# An antibody Fv against a Mesorhizobium DUF2312 protein

The starting design was an antibody Fv that sat across the helices of a DUF2312 domain-containing protein from Mesorhizobium. All structures here were predicted, and every verdict on binding was computed from them rather than measured.

Target: MRLPAMSLQEDIGRVEQHIREIEQRIERQRAVITQAEENGLPTDGPSNFLWFLKETLSLSRDHLARLLADEFRARDS

Starting design: VH: EVQLVQSGAEVKKPGESLKISCKGSGYTFTKQPIGWVRQMPGKGLEWMGIIFPKSSGTRYSPSFQGQVTISADKSITTAYLQWSSLKASDTAMYYCARLRFPGPPGDWILWGQGTLVTVSS VL: DIVMTQTPLSSPVTLGQPASISCRSSQSLQYSPNRNKLSWLQQRPGQPPRLLIYEASNRASGVPDRFSGSGAGTDFTLKISRVEAEDVGVYYCMQGIQPLITFGGGTKVEIK

Numbering runs sequentially along each chain. CDR-H2 covered the target from Asn48 to Asp62, including the aromatic pair Trp51 and Phe52. CDR-H3 reached from there to target His18 and Ile22, while CDR-L1 met Glu21 and CDR-L3 rested on Phe49 and Phe52.

## CDR-H2 and the aromatic patch

The first round, VH Ser55Arg, replaced a serine that hydrogen-bonded to target Glu55. The variant was predicted to bind worse than the start. It could not be placed reliably, but arginine was probably too long to reproduce that close bond, despite its complementary charge.

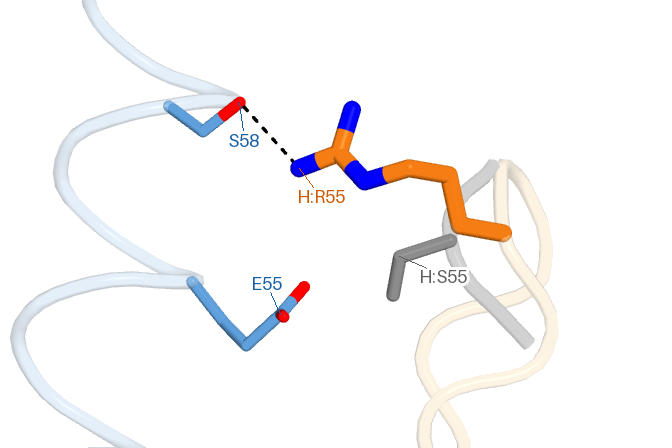
VH Ser55Arg beside target Glu55 and Ser58, with the old side chain gray, the new one orange and target residues blue. These views use one predicted model apiece and draw its polar contacts as dashes; a bond that most other predictions lack is treated as absent in the text.

VH Phe52Tyr added a hydroxyl to a ring lying against target Trp51, Phe52, Glu55, Thr56 and Leu59. Predicted binding was far weaker. The pose was uncertain, though such an enclosed site may have had neither room nor a partner for the hydroxyl.

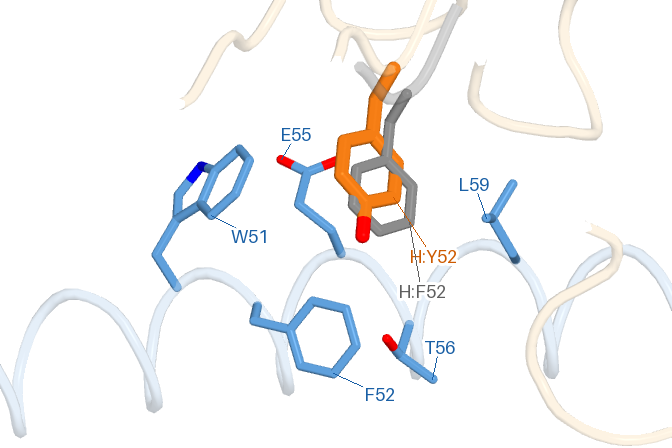
VH Phe52Tyr among target Trp51, Phe52, Glu55, Thr56 and Leu59.

Next, VH Ile50Phe changed a side chain that touched target Phe52. This swap was expected to reduce affinity. No dependable complex emerged; a rigid ring may have crowded the target's aromatic pair.

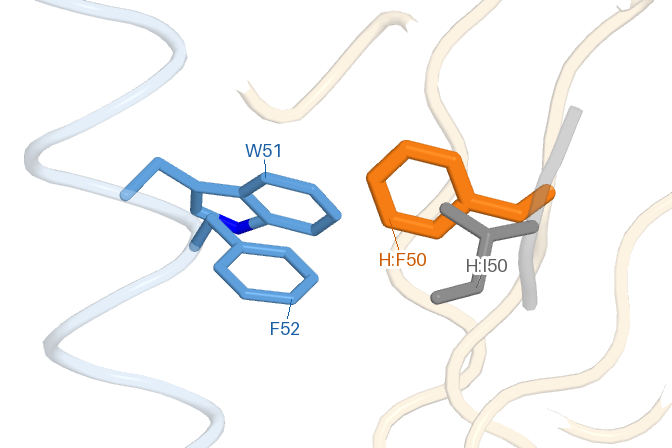
VH Ile50Phe beside target Trp51 and Phe52.

VH Phe52His returned to the ring nestled between target Trp51 and Leu59. It scored far below the start. Its placement was unresolved, but a smaller, polar ring would plausibly give up hydrophobic contact.

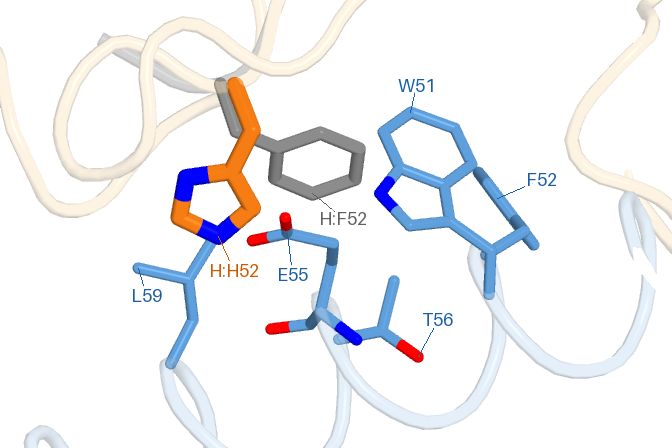
VH Phe52His laid onto the earlier pose, with target Trp51, Phe52, Glu55, Thr56 and Leu59.

VH Gly57Arg put a side chain where glycine had only grazed target Trp51 and Glu55. It was predicted to diminish binding greatly. Without a trustworthy pose, lack of space was only a likely explanation.

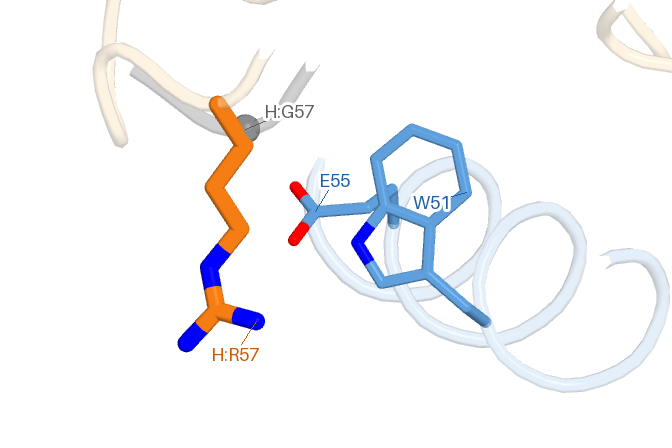
VH Gly57Arg near target Trp51 and Glu55.

VH Ile50Leu moved the branch point of the residue touching target Phe52. Predicted binding was about the same, and the start remained the current lead. Leucine leaned on target Trp51 instead, while VH Pro102 gained target Ser60 and VH Pro104 lost His18. Either aliphatic shape seemed to fit.

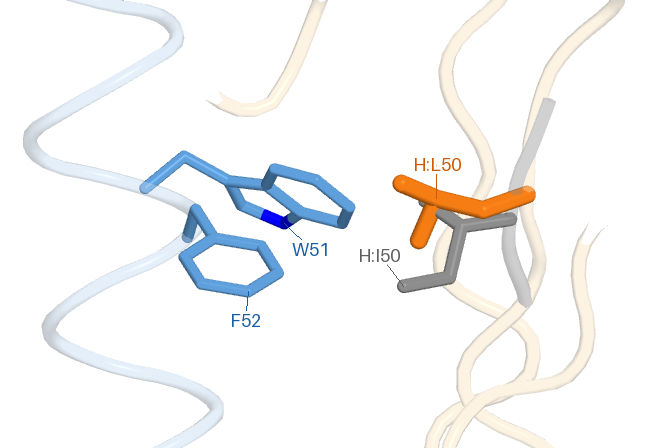
VH Ile50Leu beside target Trp51 and Phe52.

## CDR-H3, CDR-L1 and CDR-H1

VH Gly103Phe enlarged a residue that brushed target His18. The variant scored level with the current lead. The new ring lay against His18 and VH Phe101 reached target Thr56, but VH Pro102 left Ile22 and Thr56, so gains and losses may have cancelled.

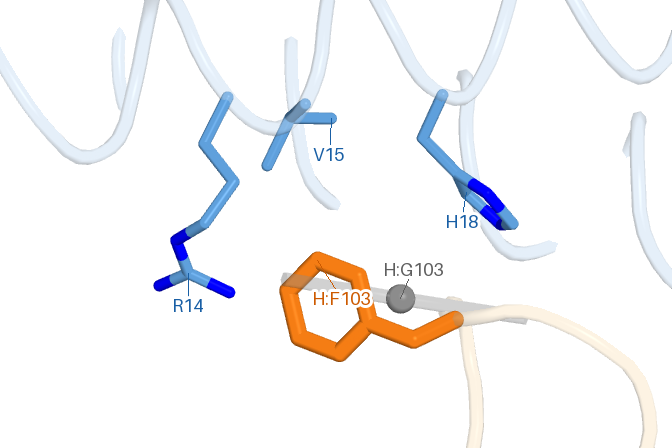
VH Gly103Phe with target Arg14, Val15 and His18.

VL Arg35Ser replaced an arginine that hydrogen-bonded to target His18 and formed a salt bridge with Glu21. Expected affinity hardly moved. Serine made no lasting contact, and VH Pro102 lost target Ile22. Perhaps the polar bonds had been worth little more than bonds to water.

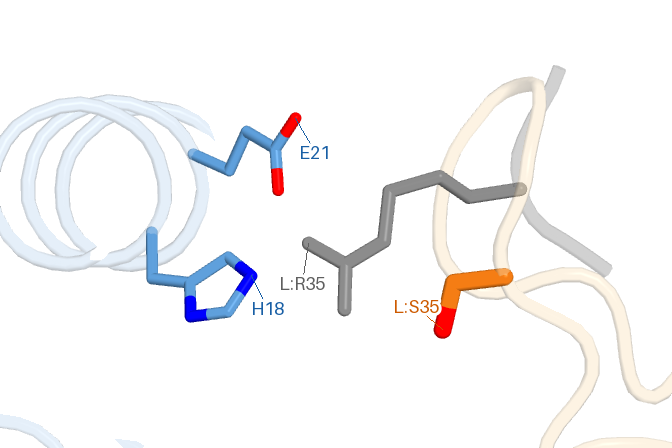
VL Arg35Ser near target His18 and Glu21.

VH Pro33Arg altered a CDR-H1 proline in faint contact with target Leu59. The design was predicted to bind far worse. It had no reliable pose; arginine may have been too bulky, or proline may have held the loop's shape.

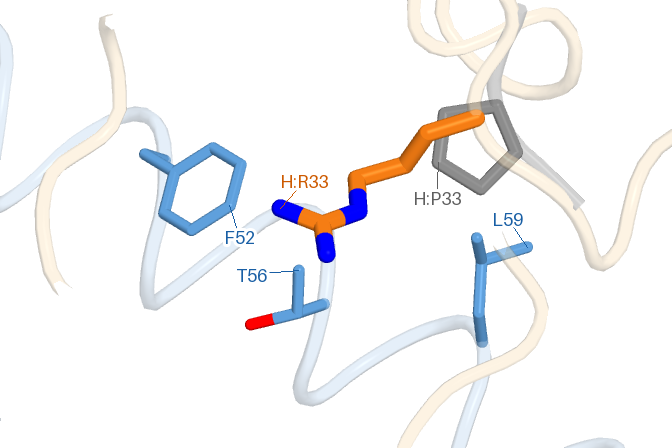
VH Pro33Arg laid onto the earlier pose, with target Phe52, Thr56 and Leu59.

The next round was VH Pro104Ala + VL Lys37Gly. The proline had rested on target His18, while the lysine had no consistent target partner. Predicted binding was essentially unchanged, so neither swap was kept. Neither new residue engaged the target, but VH Phe101 traded target Phe52 for Leu59 and Ser60, and VH Pro102 traded Ile22 and Thr56 for His63. CDR-H3 apparently had more than one comparable seat.

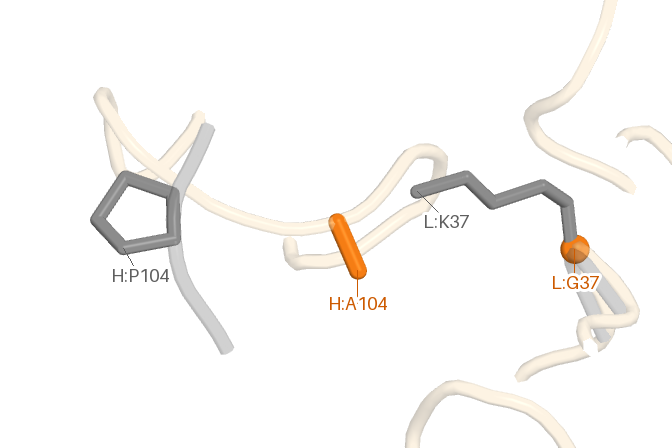
VH Pro104Ala + VL Lys37Gly, with the old binder laid onto the new pose and no target residue near enough to draw.

VH Lys31Ser replaced a lysine lying against target Arg66. This swap was expected to enhance affinity, and the variant became the current lead. Serine only skimmed target Leu59 and Arg66, so the benefit probably came from removing repulsion between positive charges.

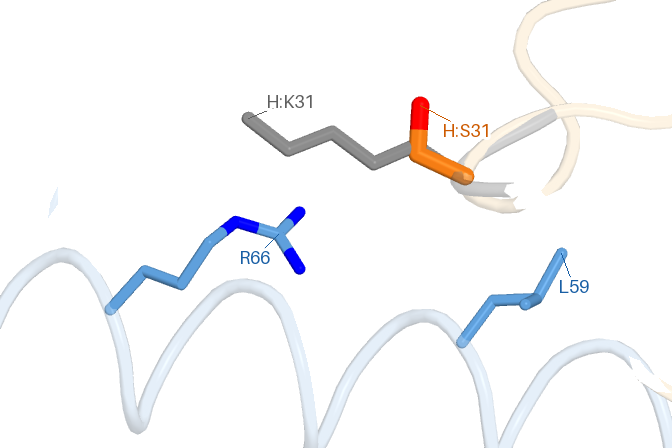
VH Lys31Ser near target Leu59 and Arg66.

On that background came VH Gln32Ser + VL Ile97Leu, at residues that lightly touched target Leu59 and Phe49, respectively. The pair scored above the current lead and was carried forward. Serine stayed near Leu59, while leucine brushed target Arg25 and Phe52 as well as Phe49. These faint contacts did not explain the gain, and neither swap was tested alone.

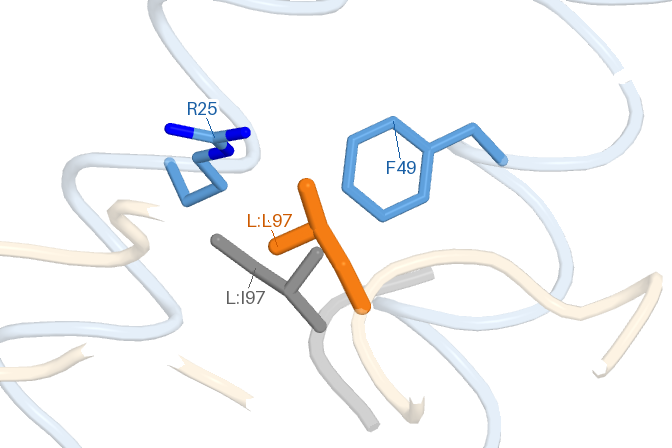
VL Ile97Leu with target Arg25 and Phe49.

## CDR-H2 and CDR-H3 from Trp51 to Arg66

VH Lys54Gly + VH Phe101Tyr changed both loops. The lysine had hydrogen-bonded to target Ser58, touched Leu59 and formed a salt bridge with Asp62; the phenylalanine had met target Phe52. Predicted binding was weaker. Glycine held no contact, and tyrosine shifted to target Thr56, Leu59 and Ser60. Either the lost lysine bonds or the displaced ring could have been responsible.

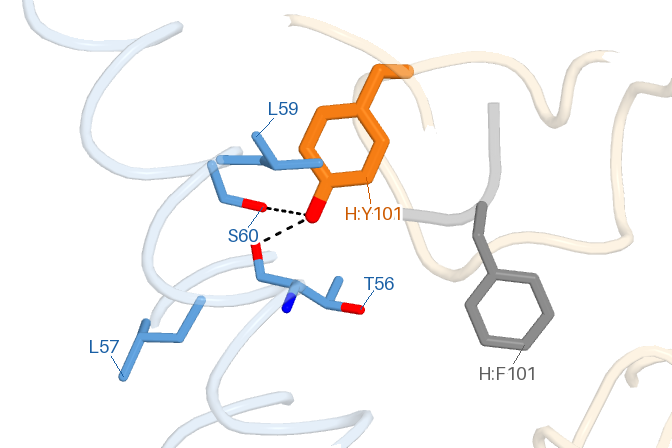
VH Phe101Tyr with target Thr56, Leu57, Leu59 and Ser60, the old binder laid onto the new pose.

VH Gly57Glu revisited the glycine at the edge of target Trp51 and Glu55. It scored far below the current lead. Glutamate pressed against both, and VH Ile50 lost its contact with Trp51. Repulsion from Glu55 may have contributed, but arginine had also fared badly, suggesting a need for glycine's size or backbone freedom.

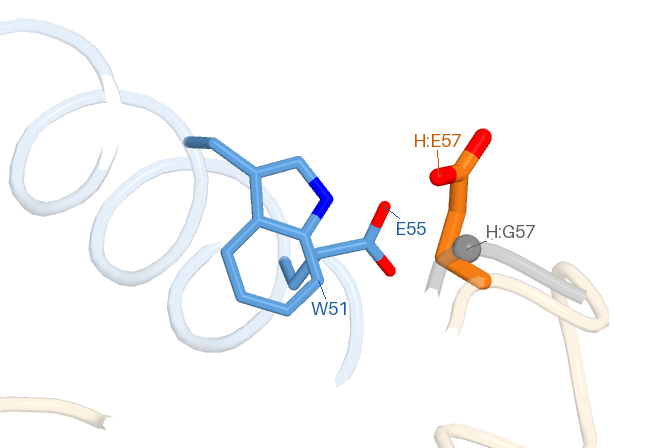
VH Gly57Glu beside target Trp51 and Glu55.

VH Phe52Tyr + VH Gly103Ser changed the ring contacting target Trp51, Phe52, Glu55 and Leu59, along with the glycine grazing His18. The pair was expected to reduce affinity sharply. Its position could not be settled, but tyrosine was the likelier cause, having given a similar result alone.

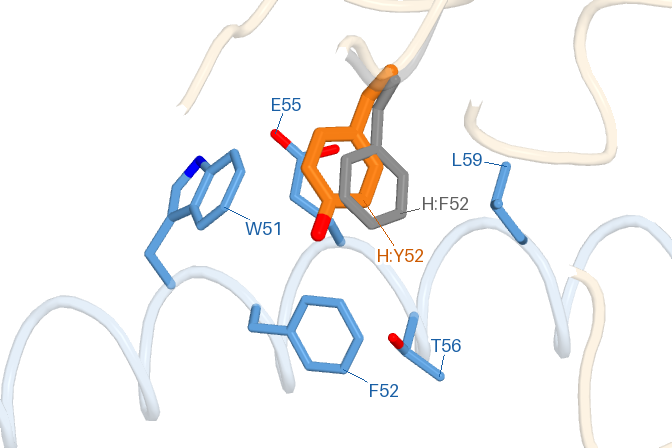
VH Phe52Tyr laid onto the earlier pose, among target Trp51, Phe52, Glu55, Thr56 and Leu59.

VH Pro102Asp replaced a proline that by then rested on target His18. It was predicted to boost binding and joined the current lead. Aspartate contacted target Ser60 and hydrogen-bonded to His63, while VH Pro104 reached target Arg14. An acid probably suited this polar patch near Arg66, and removing proline may have let the loop adjust.

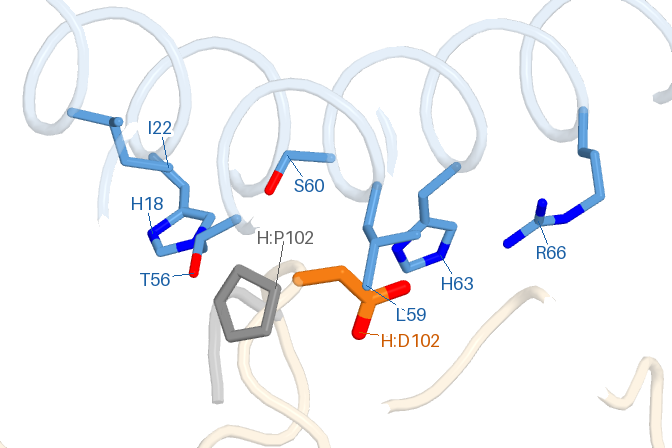
VH Pro102Asp with target residues including His18, Ser60, His63 and Arg66.

VH Ser55Gln lengthened the hydrogen-bond partner of target Glu55. Predicted binding was much weaker. No convincing pose resulted, but as with arginine, the ability to donate a hydrogen bond seemed not to make up for extra length.

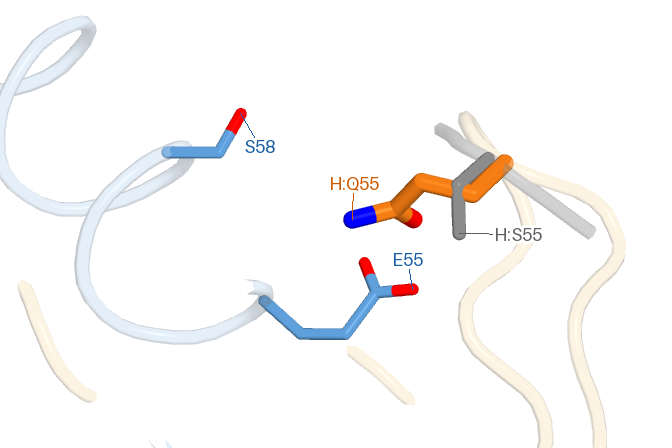
VH Ser55Gln laid onto the earlier pose, near target Glu55 and Ser58.

VH Phe101Leu changed a residue that touched target Phe52 and Thr56 and made a backbone hydrogen bond to His18. The variant was predicted to bind better and was kept. Leucine retained the His18 bond and Phe52 contact, and VL Pro99 gained target Asn48, although VH Asp102 lost a hydrogen bond to His63. The smaller hydrophobe may have let neighboring loops settle more closely.

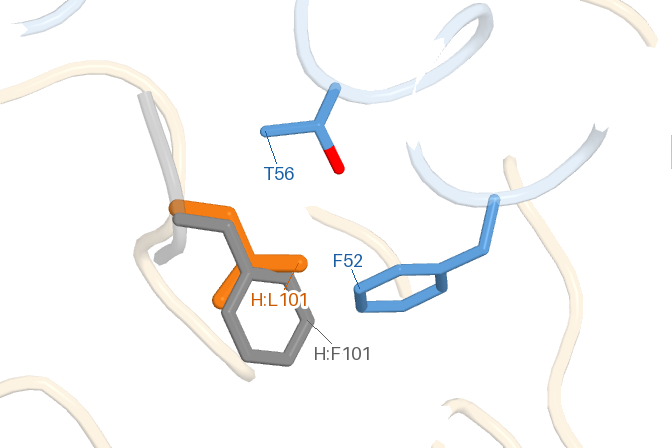
VH Phe101Leu beside target Phe52 and Thr56.

## The whole interface

The best design carried VH Lys31Ser + Gln32Ser + Phe101Leu + Pro102Asp, together with VL Ile97Leu. Its predicted binding was far stronger than the start's, and its interface was modelled with confidence. In that model, VH Asp102 formed a salt bridge with target Arg66 and a backbone hydrogen bond to His63.

Final design: VH: EVQLVQSGAEVKKPGESLKISCKGSGYTFTSSPIGWVRQMPGKGLEWMGIIFPKSSGTRYSPSFQGQVTISADKSITTAYLQWSSLKASDTAMYYCARLRLDGPPGDWILWGQGTLVTVSS VL: DIVMTQTPLSSPVTLGQPASISCRSSQSLQYSPNRNKLSWLQQRPGQPPRLLIYEASNRASGVPDRFSGSGAGTDFTLKISRVEAEDVGVYYCMQGLQPLITFGGGTKVEIK

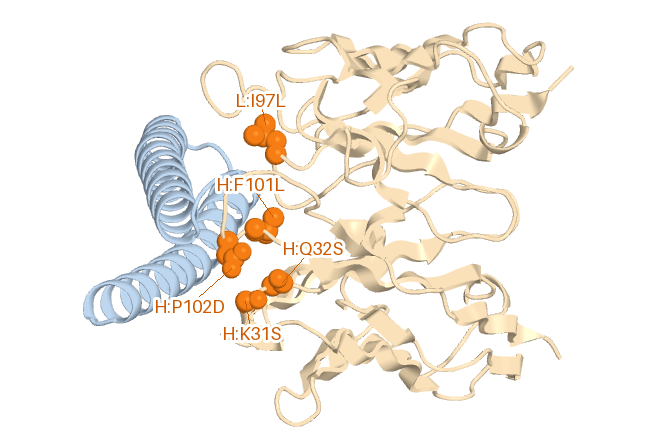
The final complex, with the target pale blue, the binder pale orange and side chains that differ from the start as orange spheres.

For this target, the predictions favored a closely fitted CDR-H2: phenylalanine at VH 52 against target Trp51, Phe52 and Leu59, serine at VH 55 for Glu55, glycine at VH 57, and isoleucine or leucine at VH 50. VH Lys54, paired with target Asp62, seemed worth keeping, though it was never changed alone. VH Arg59 and VL Pro99 also contacted the aromatic patch but went untested.

Near target His63 and Arg66, they favored a small neutral residue at VH 31 and an acid at VH 102. At VH 101, leucine was preferred to phenylalanine against target Phe52. Positions facing target His18 and Glu21 were more forgiving.

The changes to avoid, by these predictions, were a polar ring at VH 52, an aromatic at VH 50, long side chains at VH 55 or 57, arginine in place of VH Pro33, and positive charge beside target Arg66.